Interviewer: What is the target, and where does the binder sit?

Designer: It is acyl-ACP--UDP-N-acetylglucosamine O-acyltransferase from Candidatus Omnitrophota, or possibly one domain of it. The binder, a nanobody, is modelled against a surface of loops and strands with a helix alongside. All structures and outcomes here are computer predictions, with no binding measurements behind them.

Interviewer: The target sequence is: MSIHPTAIVDKKSNISSDVEIGPYAIIESDVKIGKGVKIYPHSHIMNYTEIGDGTRIHTGAVLGDVPQDIAFKGGKTSLIIGKNNIIREYVTIHRGTKEGSSTVIGDNNYFMGTSHLGHNCDVGNNVIVANGALLAGYVTVEDAAFISGNVVIHQFSRIGTLSMIGGFSGVNKDVPPYMSVRGPSVVCAVNLVGLRRAGIDRKAITEIKEAYKIIYHSDINTKQAVEKILERNPGKEVKYLVDFIKNSKRGICKYRYDSDDKGYYS

The starting nanobody, our current lead, is: QWQLVESGGGLVQAGGSLRLSCTASGFNVSRVRMGWYRQTAGNEREWVAFIYRQGQTQYADSVKGRFTISRDNAKNTVYLQMNSLKPEDTAVYYCATLRGDDDGPDSWGQGTPVTVSS

Predicted starting complex, target first:
Amino acid sequence: MSIHPTAIVDKKSNISSDVEIGPYAIIESDVKIGKGVKIYPHSHIMNYTEIGDGTRIHTGAVLGDVPQDIAFKGGKTSLIIGKNNIIREYVTIHRGTKEGSSTVIGDNNYFMGTSHLGHNCDVGNNVIVANGALLAGYVTVEDAAFISGNVVIHQFSRIGTLSMIGGFSGVNKDVPPYMSVRGPSVVCAVNLVGLRRAGIDRKAITEIKEAYKIIYHSDINTKQAVEKILERNPGKEVKYLVDFIKNSKRGICKYRYDSDDKGYYS
Amino acid sequence: QWQLVESGGGLVQAGGSLRLSCTASGFNVSRVRMGWYRQTAGNEREWVAFIYRQGQTQYADSVKGRFTISRDNAKNTVYLQMNSLKPEDTAVYYCATLRGDDDGPDSWGQGTPVTVSS
Repeated sequence: MSIHPTAIVDKKSNISSDVEIGPYAIIESDVKIGKGVKIYPHSHIMNYTEIGDGTRIHTGAVLGDVPQDIAFKGGKTSLIIGKNNIIREYVTIHRGTKEGSSTVIGDNNYFMGTSHLGHNCDVGNNVIVANGALLAGYVTVEDAAFISGNVVIHQFSRIGTLSMIGGFSGVNKDVPPYMSVRGPSVVCAVNLVGLRRAGIDRKAITEIKEAYKIIYHSDINTKQAVEKILERNPGKEVKYLVDFIKNSKRGICKYRYDSDDKGYYS
Repeated sequence: QWQLVESGGGLVQAGGSLRLSCTASGFNVSRVRMGWYRQTAGNEREWVAFIYRQGQTQYADSVKGRFTISRDNAKNTVYLQMNSLKPEDTAVYYCATLRGDDDGPDSWGQGTPVTVSS
């Protein structure tokens, strides 16, 4: 264990013997830190934060601070971070709002500098959140999603597996699995690059592309699109896409093809 | 339709063990937060344990170290292994899903009674 003399580490924290803690870091009470974690200078690890093995926390990151909610009364809520995450400079991640609730982050994620995750976010594995991206509270991010720089994601939105959100996009609807989104909640393509890199087989990619056309290039509603897709007896990837769509409470991102509208933002 | 069926409750002596099961239909347990709650007479349901879709688990302080939540994705089933049971653990135990954006469960099972005798 290597703790720099200027670091302030609370005695009630539970820190594995091989953790490295850099200058001016602050580790508050009731923090749990797993094996092989490295904490860079000026990081603040707040109360009720758990950090899994091998995670690296870069300069100035603030983990587990209270929700940005005026009604928050200071109850016991948590931030739970899994293994082998890379949390870059000045990232902020807030703990949950309601007593006993948590913000939860899985494994092997990369949070680039200055990104923000609001209270009660639920992030899976192998996710990339690029510089300056802002996730509001209760955002769900499924595995292998790619959130580009300066993206903003509205509270309660779900970001589907293997989706890609282009830089500077605003998202206030659910992003379906396998889709690329740009601009204000607009699906513009299938994320073919992401699908190929993930090893999704050619038949499944073809089925996803067909589903995309049915959902976004037909003059039918989402329920009708789901019915047409299921008639094709698709494989597991498209069945998952259909399940995601059927369970969407906010509605899914729509295509911006303006077949009944004169305006850019209709 | 999302459905949850609990089983495994019963009468057990203090210090004993029980394993509760919750089989789901209509959804995949690996894709939502699953939880166990319990309710004693005259009180609101209280959370006992969560298993998050990422696999992390969280326990109420009163059961930490004694109870273990787990899931079997192939059987679409969530378990609660309850060890070192105390009379205070006597309650009706409920399985629940939290697929929504708030902390309240979206779906509940019927409940399975557990009685721990002295």

Numbering runs sequentially along each chain. What happens with phenylalanine in place of the binder's Gln58, in CDR2?

Designer: Predicted affinity falls sharply. Gln58 hydrogen-bonds to the target's Ser102 and the backbone of Gly100, which phenylalanine cannot do. That loss may be responsible, though the variant cannot be placed reliably. The starting design remains the current lead.

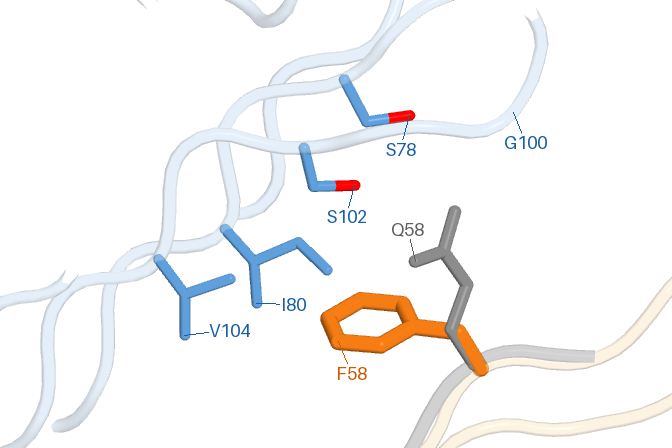
Phenylalanine in place of Gln58, overlaid on the earlier pose, with the old side chain gray, the new one orange, and target residues including Gly100 and Ser102 blue. Dashes in these pictures mark polar contacts in a single prediction; the description keeps to bonds found in a majority of the models.

Interviewer: And valine in place of Asp101, in CDR3?

Designer: The mutation is computed to be unfavorable. Aspartate rests against the target's Phe156, while valine lies against Lys249. A negative side chain may suit that lysine's neighborhood better than a hydrocarbon does.

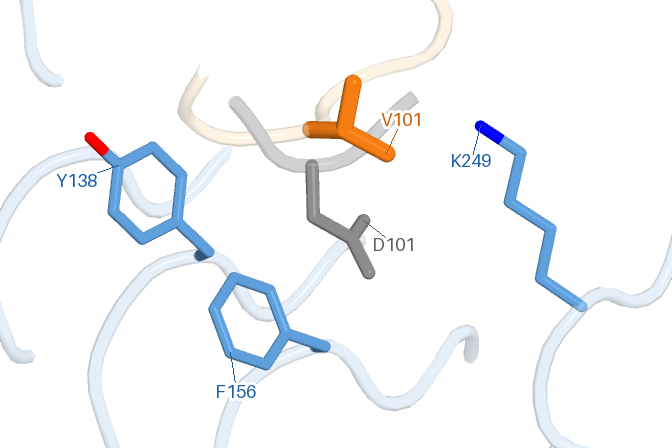
Valine in place of Asp101, with target Tyr138, Phe156 and Lys249.

Interviewer: What about arginine in place of Asp103, in the same loop?

Designer: Predicted affinity is about the same. Aspartate only grazes the target's Lys98 and Tyr138, and arginine finds no lasting partner, so reversing the charge probably has little to disturb. The current lead keeps Asp103.

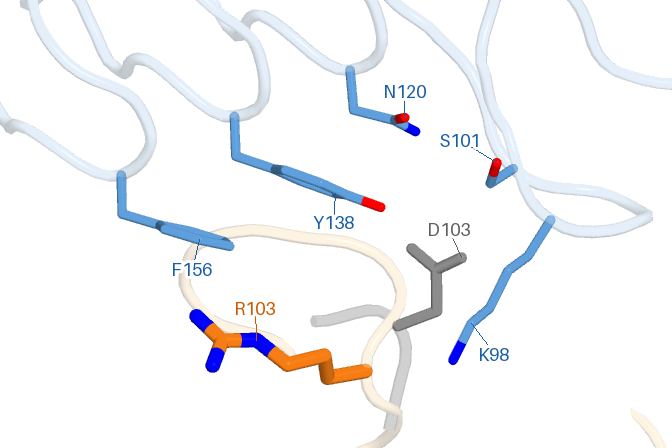
Arginine in place of Asp103, with target Lys98, Tyr138 and Phe156.

Interviewer: And asparagine in place of Asp103?

Designer: The two designs are level by the score. Asparagine, similar in shape but neutral, brushes the target's Lys98. Elsewhere, binder Arg31 gains a salt bridge to target Asp243, while binder Asp102 approaches the like charge of target Asp69. Those effects may cancel.

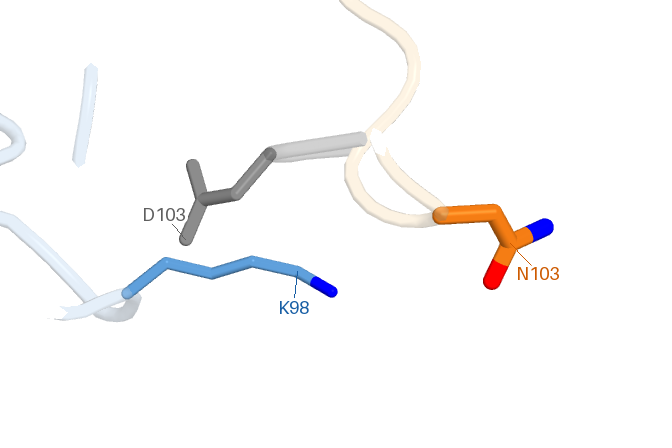
Asparagine in place of Asp103 near target Lys98, with the old binder overlaid on the new pose.

Interviewer: Next door, what does glutamine in place of Asp102 do?

Designer: It is computed to be neutral. Faint contacts with the target's Lys98 and Tyr138 give way to faint ones with Tyr138, Phe156 and Lys249. Binder Asp103 now packs against and hydrogen-bonds to Tyr138, without evident benefit.

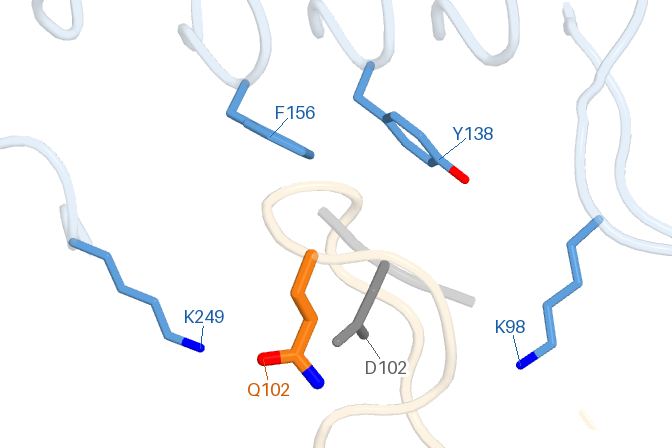
Glutamine in place of Asp102, with target Lys98, Tyr138, Phe156 and Lys249.

Interviewer: This step pairs phenylalanine in place of Gln54, in CDR2, with glutamine in place of Asp103. How does it fare?

Designer: Predicted affinity decreases greatly, and the binder's position becomes uncertain. Gln54 fits against the target's Gly106, Val123 and Gly124, hydrogen-bonding to Asp122 and the Val123 backbone. Given the tolerance at 103, the bulky ring is the likelier cause, but neither mutation appears alone.

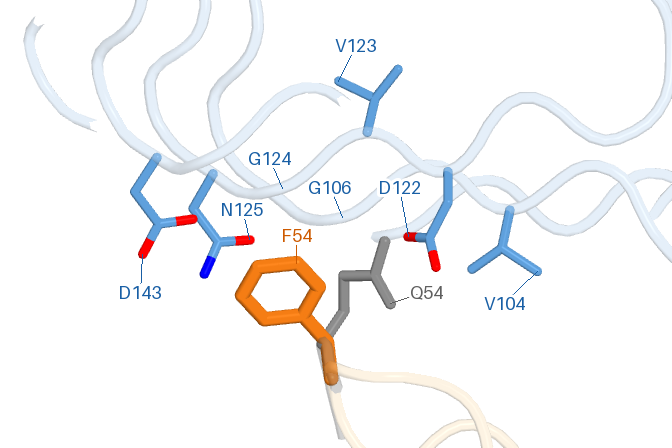
Phenylalanine in place of Gln54, with target Gly106, Asp122, Val123 and Gly124.

Interviewer: What about tryptophan in place of Arg31, in CDR1, with valine in place of Asp101?

Designer: The pair is inferior by the score. Tryptophan keeps arginine's contact with the target's Tyr240 and adds Asp243, while valine here stays on Phe156. Valine alone is already unfavorable, so tryptophan's own effect is unclear.

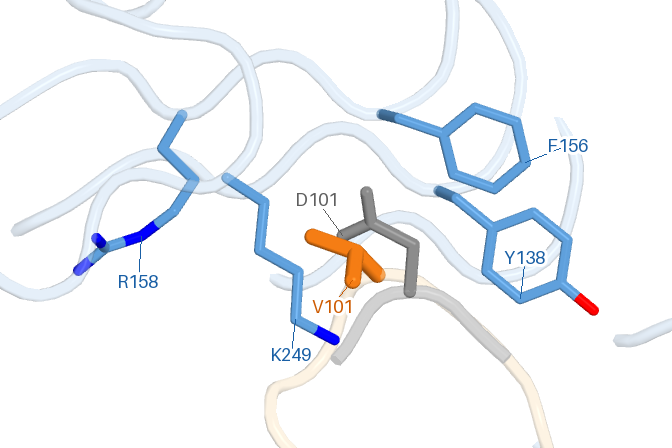
Valine in place of Asp101, with target Phe156, Arg158 and Lys249.

Interviewer: Back in CDR2, leucine in place of Tyr52?

Designer: Predicted affinity falls steeply. Tyrosine lies against the target's Val104, and with leucine no dependable arrangement emerges. Hydrophobicity alone seems insufficient; the ring's shape or its hydroxyl may matter.

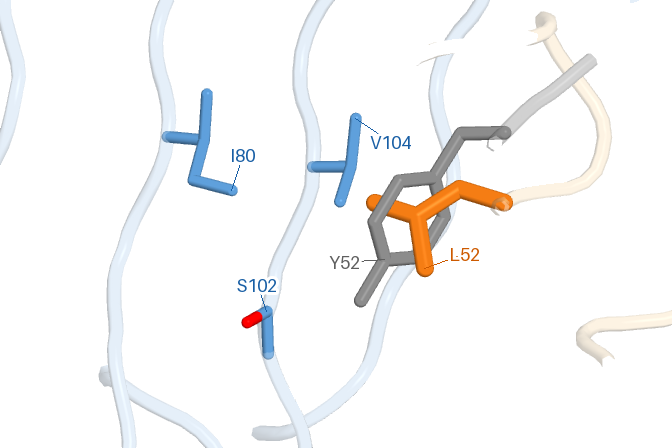
Leucine in place of Tyr52, with target Ile80, Ser102 and Val104.

Interviewer: And histidine in place of Tyr52, together with tyrosine in place of Arg53?

Designer: That is computed to be strongly unfavorable, leaving the pose unresolved. Besides changing the ring on target Val104, it removes the arginine that forms a salt bridge with target Asp122 and hydrogen-bonds to the backbones of Asp122 and Val141. Either mutation could be responsible.

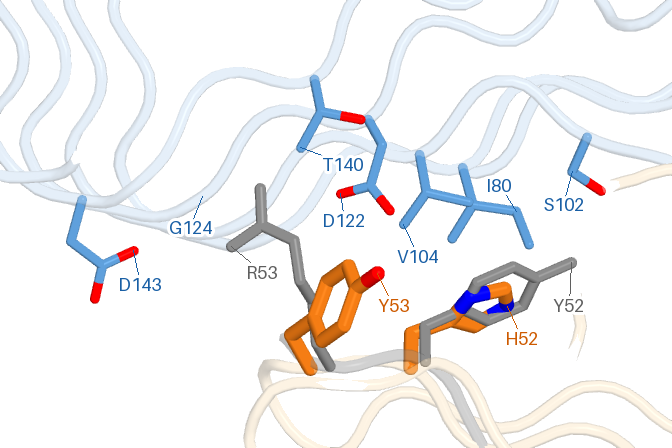
Histidine in place of Tyr52 and tyrosine in place of Arg53, overlaid on the earlier pose, with target Val104 and Asp122.

Interviewer: How does phenylalanine in place of Asp101 compare?

Designer: Predicted affinity decreases. The ring keeps the contact with target Phe156 and adds Arg158 and Lys249. Binder Arg99 gains packing on target Asn247 but also nears the positive Arg158. As with valine, losing a negative charge in positive surroundings may outweigh any packing.

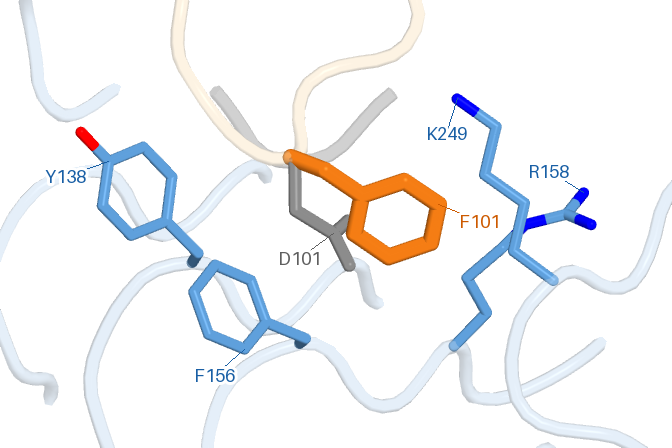
Phenylalanine in place of Asp101, with target Phe156, Arg158 and Lys249.

Interviewer: What about lysine in place of Arg53?

Designer: It is far inferior by the score, with no trustworthy placement. Lysine keeps the charge but lacks arginine's flat, branched tip, which can donate several hydrogen bonds at once. Charge alone apparently does not satisfy the site around target Asp122 and Val141.

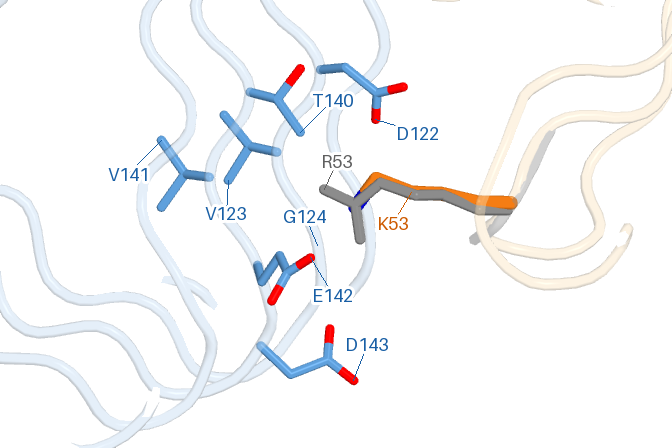
Lysine in place of Arg53, with target Asp122, Thr140 and Val141.

Interviewer: Then isoleucine in place of Phe50, with arginine in place of Tyr52?

Designer: Predicted affinity falls a long way, and the complex is poorly defined. In the current lead, these CDR2 rings skim target Gly100 and rest on Val104, respectively. The result fits a need for Tyr52, though the two effects cannot be separated.

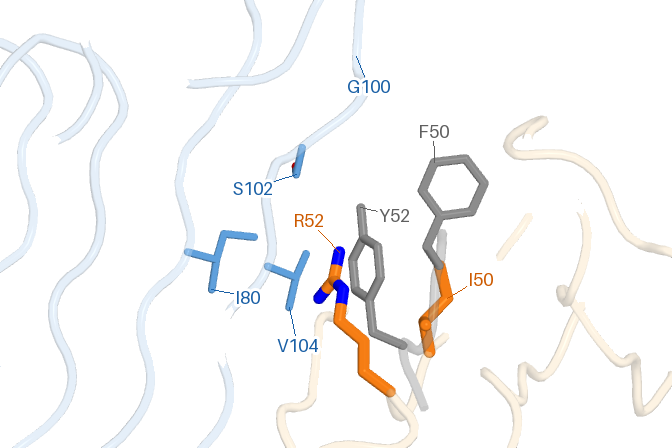
Isoleucine in place of Phe50 and arginine in place of Tyr52, with target Gly100 and Val104.

Interviewer: And serine in place of Arg53?

Designer: Serine is computed to be unfavorable. It hydrogen-bonds to target Asp122, but the salt bridge and backbone bonds go, and binder Gln56 loses its packing on target Ile80. It costs less than lysine, suggesting that hydrogen-bond geometry matters beyond charge.

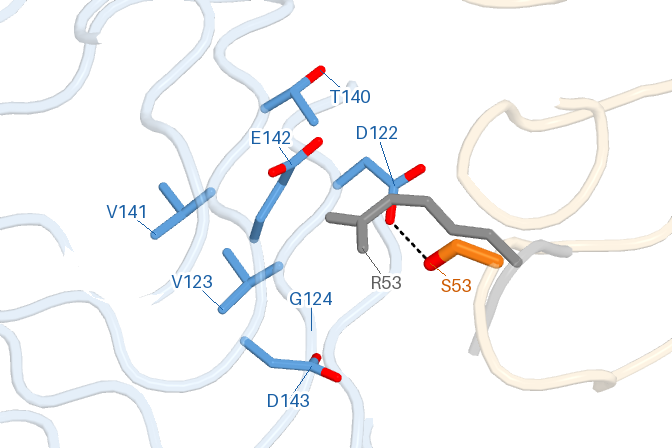
Serine in place of Arg53, with target Asp122, Thr140 and Val141.

Interviewer: What does threonine in place of Asp103 do?

Designer: Predicted affinity holds steady. Of aspartate's glancing contacts with target Lys98 and Tyr138, threonine retains the first, so this position again looks peripheral. The starting design is still the current lead.

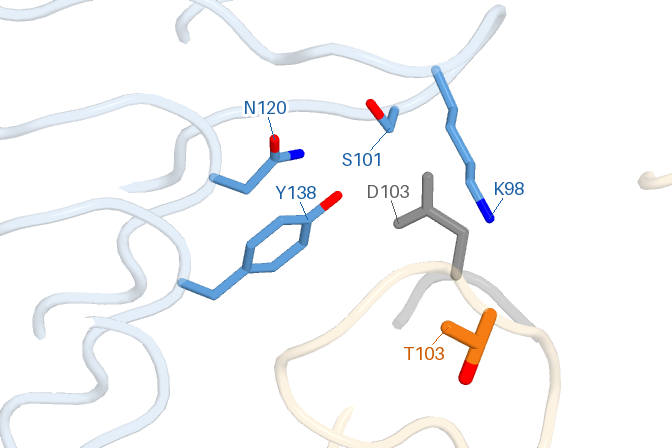
Threonine in place of Asp103, with target Lys98 and Tyr138.

Interviewer: And methionine in place of Arg31?

Designer: Predicted affinity rises, and this becomes the current lead. Arginine packs only against the target's Tyr240, whereas methionine lies along Tyr240, Asp243, Phe244 and Asn247. A flexible, nonpolar chain plausibly suits this partly aromatic helix face. The gain comes despite binder Gln56 losing its packing on target Ile80.

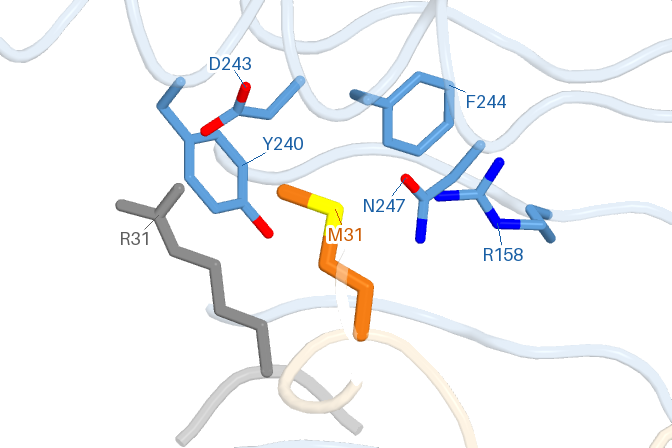
Methionine in place of Arg31, with target Tyr240, Asp243, Phe244 and Asn247.

Interviewer: On that background, what about arginine in place of Gln54 with isoleucine in place of Gln56, both in CDR2?

Designer: The pair is superior by the score, and both are carried forward. Going into this step, Gln54 touches target Gly124 and hydrogen-bonds to Asn125; arginine keeps only the Gly124 contact. Gln56 grazes target Val104, while isoleucine has no consistent partner. Binder Arg53 also loses packing against target Asp122. These contacts don't explain the gain, and neither mutation can be credited alone.

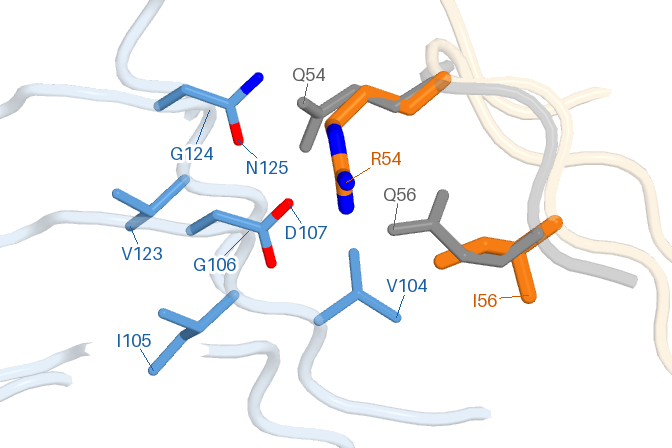
Arginine in place of Gln54 and isoleucine in place of Gln56, with target Val104, Gly124 and Asn125.

Interviewer: And asparagine in place of Gln58?

Designer: Predicted affinity decreases, so glutamine stays. In the current lead it leans on target Ile80 and hydrogen-bonds to Ser102. Asparagine bonds to the Gly100 backbone instead, perhaps because it is one carbon shorter. Binder Arg99 gains a bond to the target's Asn247 backbone and escapes the like charge of Lys249, but that does not compensate.

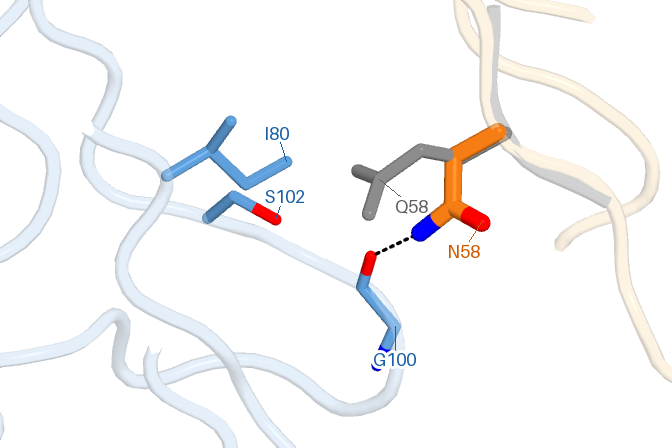
Asparagine in place of Gln58, with target Ile80, Gly100 and Ser102.

Interviewer: Which design comes out best overall?

Designer: The one with methionine in place of Arg31, arginine in place of Gln54 and isoleucine in place of Gln56. It is far superior to the start by the score, and its interface is predicted with confidence.

Its sequence is: QWQLVESGGGLVQAGGSLRLSCTASGFNVSMVRMGWYRQTAGNEREWVAFIYRRGITQYADSVKGRFTISRDNAKNTVYLQMNSLKPEDTAVYYCATLRGDDDGPDSWGQGTPVTVSS

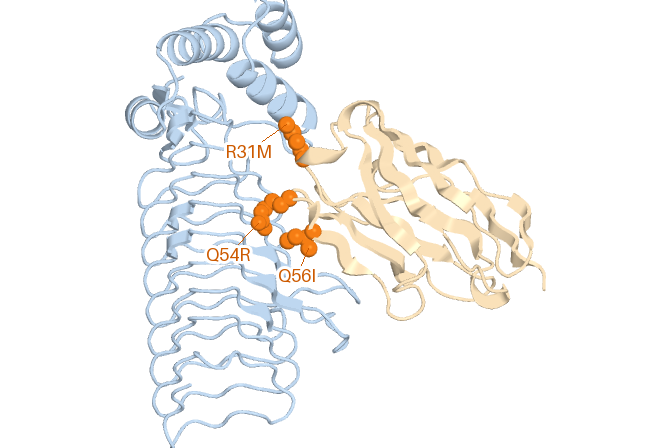
The whole final complex, with the target pale blue, the binder pale orange, and side chains that differ from the start as orange spheres.

Interviewer: So what does this target want from a binder?

Designer: The predictions favor a closely fitted CDR2: Tyr52 resting on target Val104 and bonding to the Ser102 backbone, Arg53 paired with target Asp122, and Gln58 reaching target Ile80 and Ser102. In CDR1 they favor flexible, nonpolar methionine at 31 against the helix. Arg54 and Ile56 are supported only as a pair. Binder Trp47 on target Glu99 and Gly100, and binder Asp106 paired with target Lys249, also belong to the modelled interface, though no step probes them.

Interviewer: And what should a design avoid?

Designer: The predictions argue against hydrophobic replacements for Asp101 and show little to gain from the mutations at 102 and 103. They also favor keeping Tyr52, Arg53 and Gln58 as they are, since even mild-looking swaps, such as lysine at 53 or asparagine at 58, lower predicted affinity.